Shaping a minibinder against the thioesterase THEM4

A methionine on a strand near the end of the target chain sat at the centre of this site, with side chains from several parts of the binder gathered around it. The target was the bacterial acyl-coenzyme A thioesterase THEM4, possibly one domain of it, and the binder was a helical protein of 71 residues. All structures and outcomes here were computed, and none was confirmed by experiment.

Target: MTKNPPNKENDAVNSNAQSTNPLAASECFVCGPDNPNGLKLSFQLEGEYCTAAFTPDKFHCGYSGITHGGIIFSALDDVMANWLFLQGEPAVTAKCNLRYKAPLPTGVPTQLKSWCLKRKGRLAMMASEIRRQDTLEVIAECDATFMLSP

Starting binder: SQMEEDERELAAEMRELIEEFKSATDEERAERIAELQNDPGNSFFHQAAWLKPLNKEEQIAYMEEILADLQ

Below, residues numbered 90 and above belong to the target, including that methionine, Met147; lower numbers are the binder's. Each variant was made from the running best and compared with it.

The first variant combined p.Glu9Ile and p.Ile66Phe. Glu9, in helix 1, had formed a salt bridge with Lys95, and Ile66, in helix 4, had rested on Arg122, Leu123 and Met147. Predicted affinity decreased sharply, leaving no reliable pose. Losing the charge pair or crowding in a ring could each have been responsible.

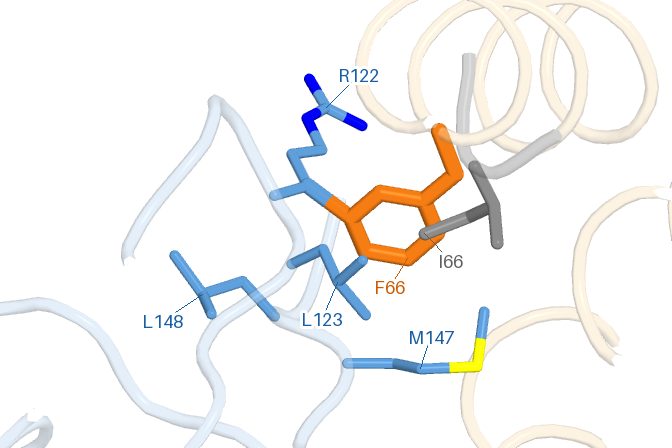
The p.Ile66Phe change beside Arg122, Leu123 and Met147, with the old side chain gray, the new one orange and target residues blue. Here and below, any dashes link polar atoms that lie close in one sampled model; a bond that most other predictions lack is treated as absent in the text.

Next came p.Leu54Ile, at a loop residue touching Pro150, with p.Ile66Ala. Binding probably deteriorated, and the binder could not be placed with confidence. Alanine may have left a gap over Leu123 and Met147, though the loop change could also have contributed.

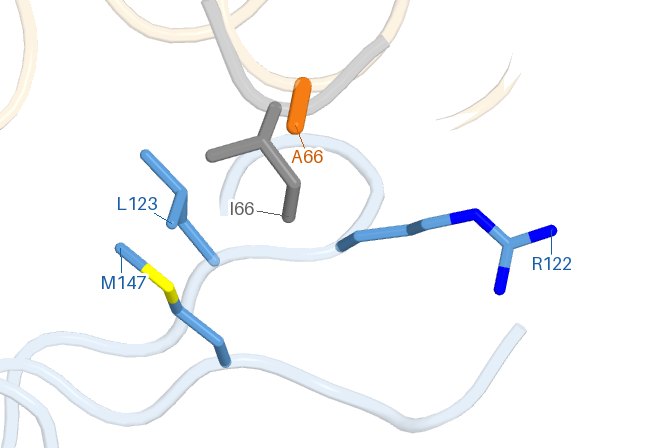
The p.Ile66Ala change near Arg122, Leu123 and Met147, overlaid on the earlier pose.

The change p.His46Gly removed a helix 3 side chain lying against Val92. Recognition was predicted to continue essentially unaltered, and the change was not kept. Gly46 only grazed Val92 and Thr93, while Trp50 reached Pro90 and a few contacts elsewhere lapsed. The histidine seemed to contribute little.

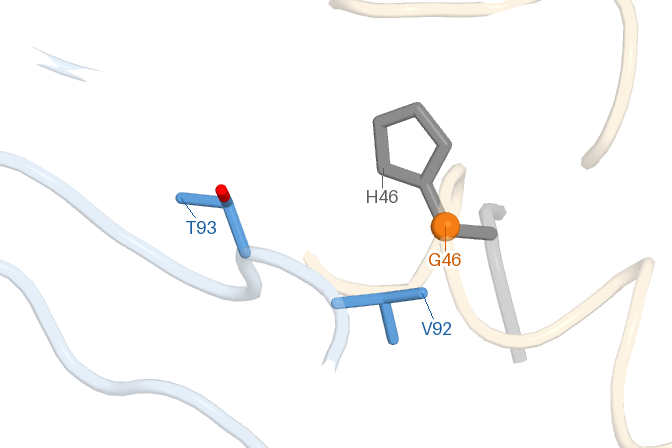
The p.His46Gly change beside Val92 and Thr93.

Two aromatics were replaced in p.Trp50Val with p.Tyr62Met. Trp50, in helix 3, had covered Ala91, Val92 and Leu148 through Pro150; Tyr62, in helix 4, had touched Arg122 and Pro150 and hydrogen-bonded to the Leu148 backbone. Modelled affinity fell steeply, with no dependable pose. Presumably the smaller side chains could not cover this patch, and methionine had no hydroxyl to offer.

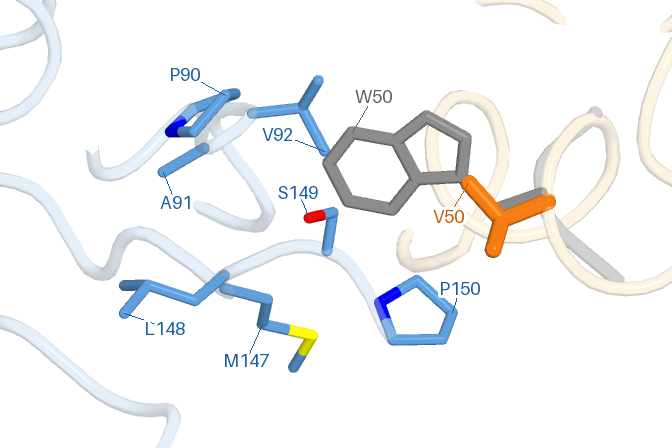
The p.Trp50Val change near Ala91, Val92 and Leu148 through Pro150, overlaid on the earlier pose.

On its own, p.Glu65Thr replaced the helix 4 glutamate that lay along Arg122 and formed a salt bridge with it. Binding was expected to deteriorate, and the pose became uncertain. Threonine is short, neutral and a poorer helix former, so losing the arginine pairing was a likely cause, if not the only one.

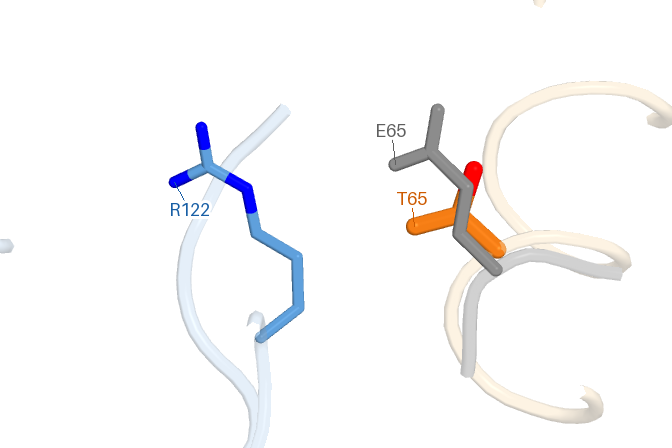
The p.Glu65Thr change beside Arg122.

The same glutamate was changed in p.Glu65Leu, alongside p.Glu13Ala at a position without lasting target contact. Recognition was predicted to deteriorate badly, and no convincing complex emerged. Leucine suits a helix well, which pointed again to the missing charge, although position 13 was not tested separately.

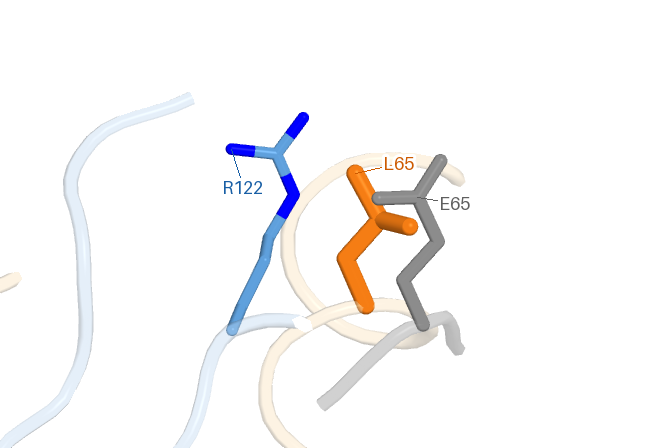
The p.Glu65Leu change near Arg122, overlaid on the earlier pose.

Another variant joined p.Asp6Tyr, p.Leu54Ile and p.Ile66Val. Asp6, in helix 1, had leaned on Lys95 and hydrogen-bonded to Asn97, close to the like-charged Asp143; the other two had touched Pro150 and the Leu123 patch, respectively. Computed affinity decreased greatly, without a trustworthy pose. Tyrosine may have been too bulky or valine too small.

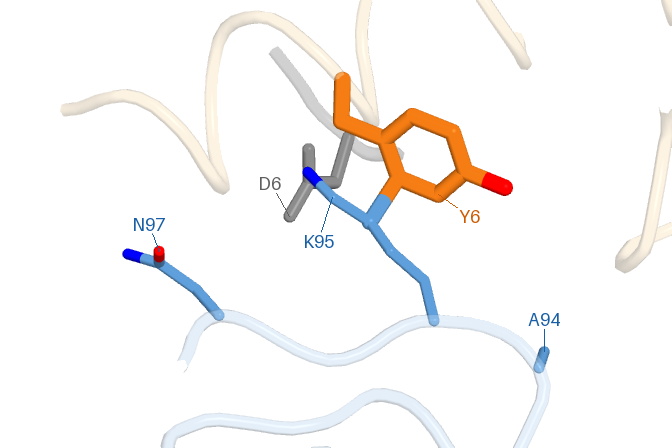
The p.Asp6Tyr change beside Ala94, Lys95 and Asn97.

Then p.Met3Leu, p.Trp50Glu and p.Leu54Phe altered the helix 1 contact with Met125 and Asp143, together with both residues flanking Pro150. Binding probably deteriorated severely, and the binder found no settled position. A carboxylate on the largely nonpolar patch under Trp50 was the likeliest culprit.

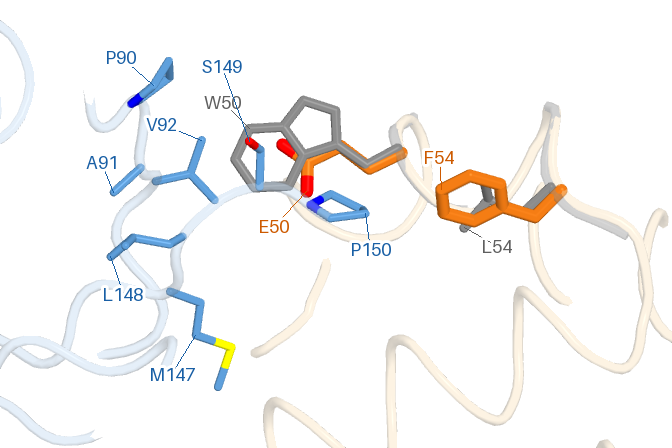
The p.Trp50Glu and p.Leu54Phe changes near Val92 and Leu148 through Pro150, overlaid on the earlier pose.

The single change p.Glu7Asn replaced a helix 1 residue that paired with Lys118 and touched Met125. Recognition was predicted to improve, and this became the running best. Asn7 hydrogen-bonded to Thr145, and Met3 gained contact with Ala144. A short, neutral amide apparently suited this strand better than a long acid, even at the cost of a salt bridge.

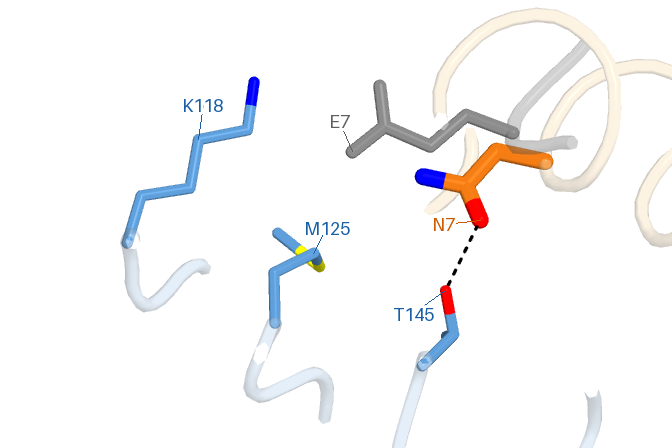
The p.Glu7Asn change among Lys118, Met125 and Thr145.

Acids were placed at both ends of the binder by p.Gln2Asp and p.Leu70Asp. Gln2 had merely brushed Asn97, whereas Leu70 had rested on Leu123. Predicted affinity dropped heavily, and no pose was credible. Putting charge against a leucine was the more plausible explanation.

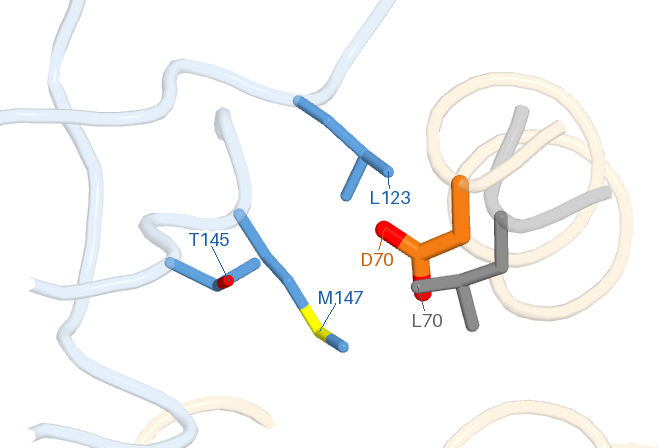
The p.Leu70Asp change near Leu123, Thr145 and Met147, overlaid on the earlier pose.

In p.Asp6Asn with p.Ala12Val, the aspartate had contacted Lys95 and Asn97, while the alanine had no regular partner on the target. Binding probably improved, and both changes were carried forward. Asn6 kept the same contacts and Val12 stayed clear of the target, but Gln2 settled against Asn97 and Ser43 hydrogen-bonded to Lys95. The changed residues' own contacts did not explain the gain.

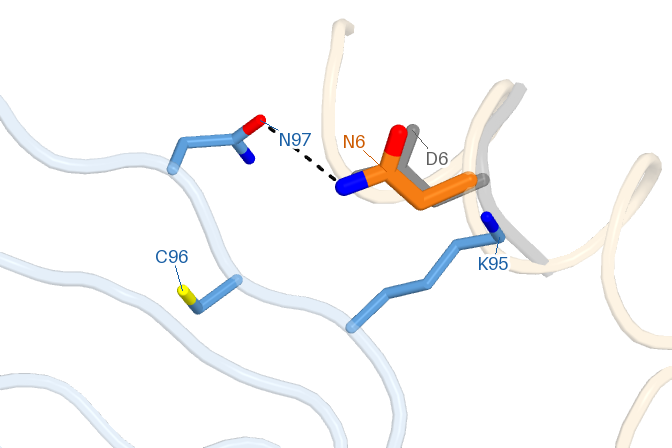
The p.Asp6Asn change beside Lys95, Cys96 and Asn97.

That loop serine, hydrogen-bonded to Lys95, was replaced in p.Ser43Asp. Recognition was expected to deteriorate markedly. Rather than pairing with the lysine, Asp43 held no consistent contact, and Leu10 lost Thr145, although Trp50 gained Met147. The acid may have disturbed the loop or the seating of the binder.

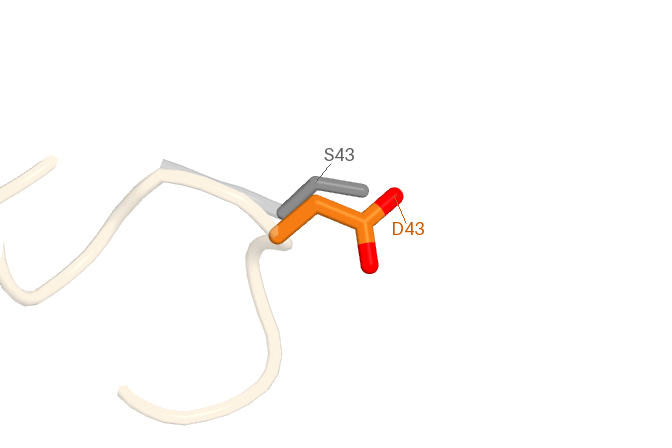
The p.Ser43Asp change, with the old binder overlaid on the new pose and no target residue near enough to draw.

The following variant carried p.Gln47Phe, p.Trp50Phe and p.Asp69Ala. Gln47, in helix 3, had touched Val92 and Met147, and Trp50 its patch, now including Pro90. Asp69, in helix 4, had met Lys120, Gly121 and Leu123 and hydrogen-bonded to the Arg122 backbone. Modelled affinity increased, giving a new running best. Phe47 lay on Met147, Phe50 kept the patch except Pro90, and Ala69 retained Lys120 and Leu123. Met14 also reached Met147, and Tyr62 reached Ser149. Better nonpolar packing around the methionine was a reasonable inference, though no change was isolated.

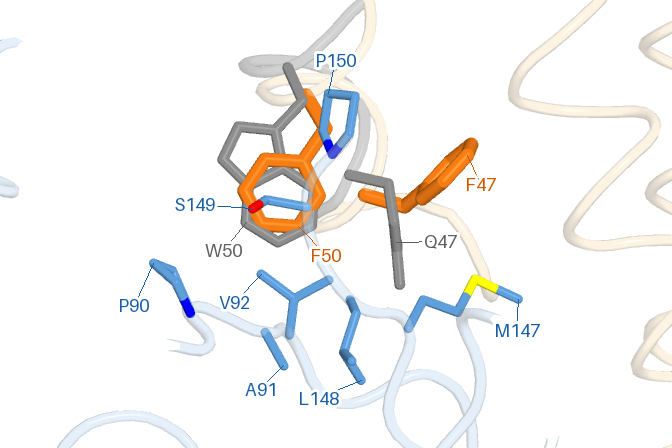
The p.Trp50Phe and p.Gln47Phe changes over Val92 and Met147 through Pro150.

Next were p.Asn6Lys, p.Leu10Trp and p.Ala68Gly. Asn6 had engaged Lys95 and Asn97; Leu10, in helix 1, had sat on Ala94, Lys95, Thr145 and Met147; Ala68 had skimmed Lys120. Binding probably deteriorated greatly. Gly68 still skimmed Lys120, but Lys6 lost the Asn97 bond, Trp10 lost Thr145, and Gln2, Met3 and Asn7 each shed a contact. The large ring, or repulsion between lysines, may have pushed helix 1 away.

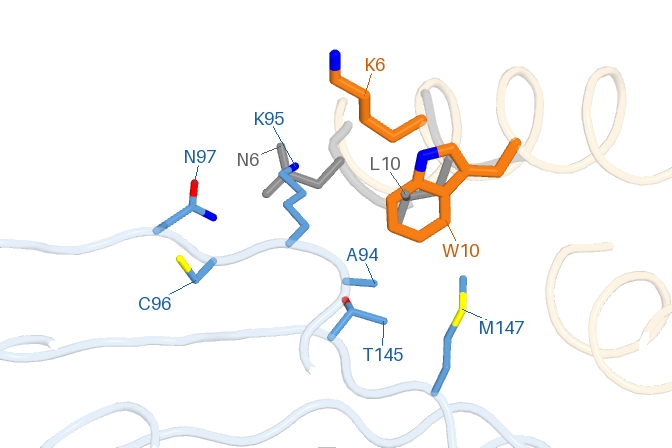
The p.Leu10Trp and p.Asn6Lys changes near Lys95, Asn97, Thr145 and Met147.

The combination p.Leu10Glu, p.Ser43Leu and p.Glu65Leu altered that same leucine, a serine by now only brushing Thr93 through Lys95, and the partner of Arg122. Recognition was predicted to deteriorate severely, with no reliable placement. Burying an acid beside Met147 and losing the salt bridge were both plausible causes.

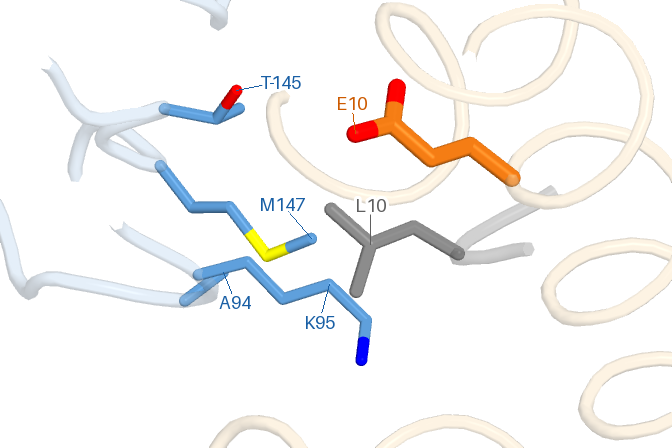
The p.Leu10Glu change near Ala94, Lys95, Thr145 and Met147, overlaid on the earlier pose.

With p.Leu54Asp and p.Leu70His, polar residues replaced the leucines on Pro150 and Leu123. Computed affinity decreased sharply, and the pose was unresolved. These peripheral nonpolar contacts seemed to matter, though their shares could not be separated.

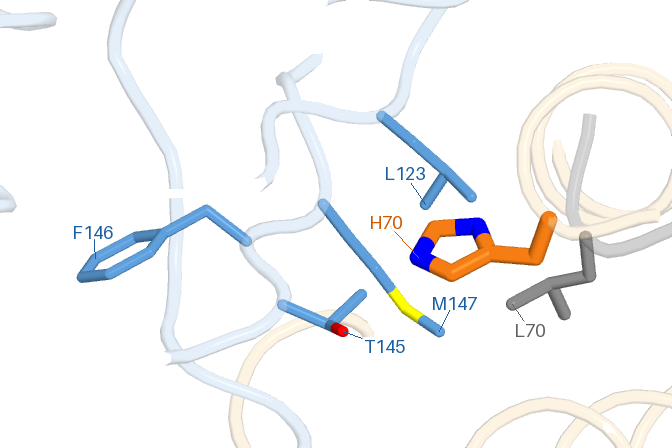
The p.Leu70His change near Leu123, Thr145 and Met147, overlaid on the earlier pose.

One variant combined p.Met3Leu with the reversions p.Asn6Asp and p.Ala69Asp. Met3 had touched Leu117, Met125, Asp143 and Ala144; Asn6, Lys95 and Asn97; and Ala69, Lys120 and Leu123. Binding probably persisted about unchanged, and the running best stood. Leu3 lost only Leu117, Asp6 kept both partners, and Asp69 regained its backbone bond while Glu65 packed less against Arg122. Unless effects cancelled, neither Asn6 nor Ala69 was essential to the earlier gains.

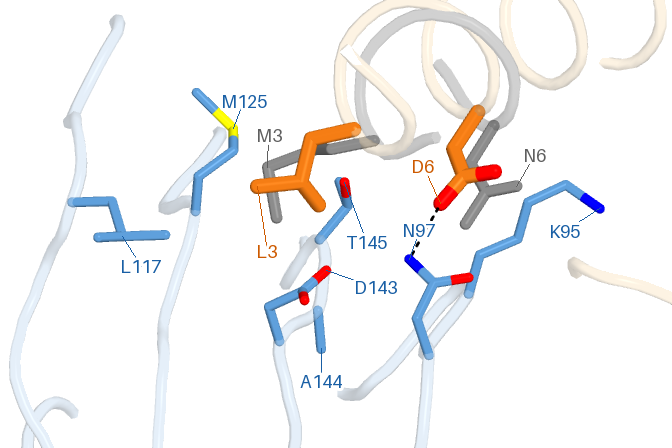
The p.Met3Leu and p.Asn6Asp changes near Lys95, Asn97, Met125 and Asp143.

Then p.Gln2Val, p.His46Glu and p.Glu65Leu replaced residues contacting Asn97, Val92 and Arg122, respectively. Recognition was expected to deteriorate badly, and no confident arrangement remained. This matched every other loss of Glu65, although an acid beside Val92 may have added to it.

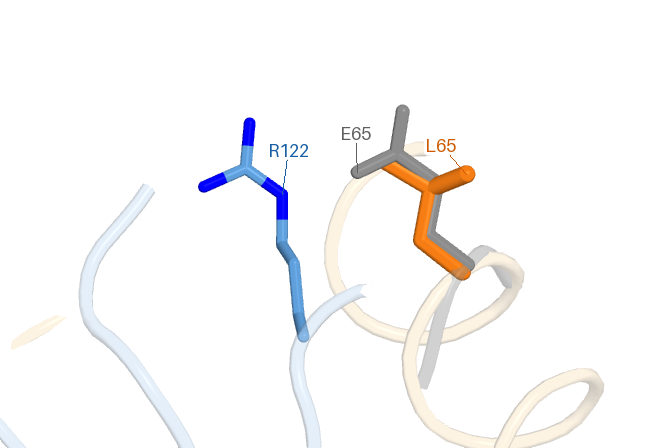
The p.Glu65Leu change near Arg122, overlaid on the earlier pose.

The pair p.Glu9Lys and p.Phe50Met changed the salt bridge partner of Lys95 and the ring spanning Ala91, Val92 and Leu148 through Pro150. Predicted affinity fell steeply. Lys9 made no lasting contact, while Met50 kept most of the patch, trading Ala91 for Met147. Charge reversal beside Lys95 seemed the likelier cause, but the missing ring could also have mattered.

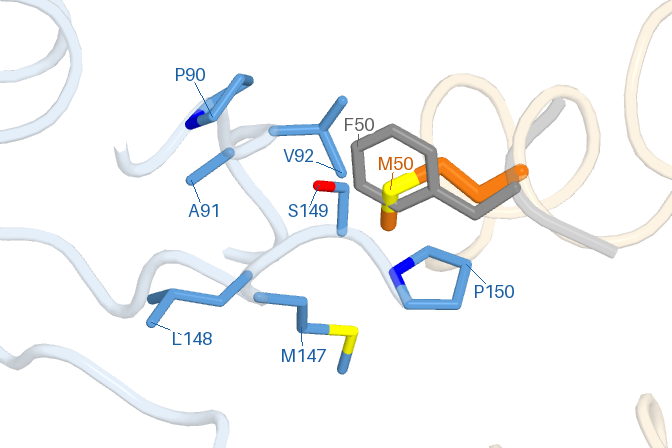
The p.Phe50Met change over Ala91, Val92 and Met147 through Pro150.

The best design overall carried p.Asp6Asn, p.Glu7Asn, p.Ala12Val, p.Gln47Phe, p.Trp50Phe and p.Asp69Ala. It was predicted to bind far better than the starting design, with a confidently modelled interface.

Final binder: SQMEENNRELAVEMRELIEEFKSATDEERAERIAELQNDPGNSFFHFAAFLKPLNKEEQIAYMEEILAALQ

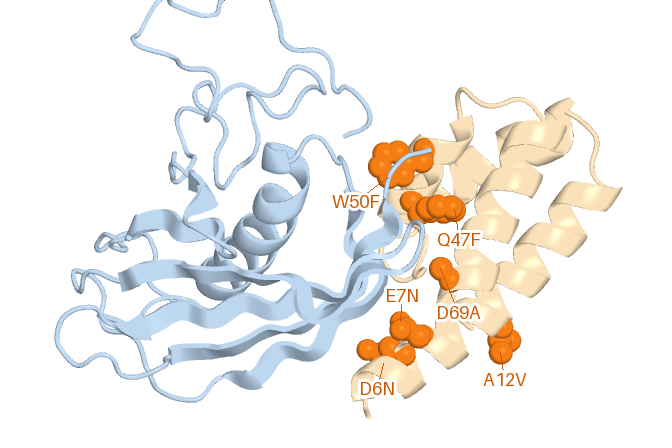
The final complex, with the target pale blue, the binder pale orange and side chains that differ from the start as orange spheres.

The predictions favored nonpolar cover for Met147, supplied by binder residues Leu10, Met14, Phe44, Phe47 and Ile66. They favored aromatics at binder positions 50 and 62 against Leu148 through Pro150, with leucines at 54 and 70 on Pro150 and Leu123. Around that core, they favored acids at 9 and 65 for Lys95 and Arg122, and asparagine at 7 for Thr145. Positions 3, 6 and 69 appeared to accept modest substitutions, and 46 tolerated glycine.

The things to avoid were aspartate at 43, loss of either retained salt bridge, charge on the nonpolar patches, and size changes at 10 or 66. Most of these preferences came from combined changes; only those at 7, 43, 46 and 65 rested on single ones.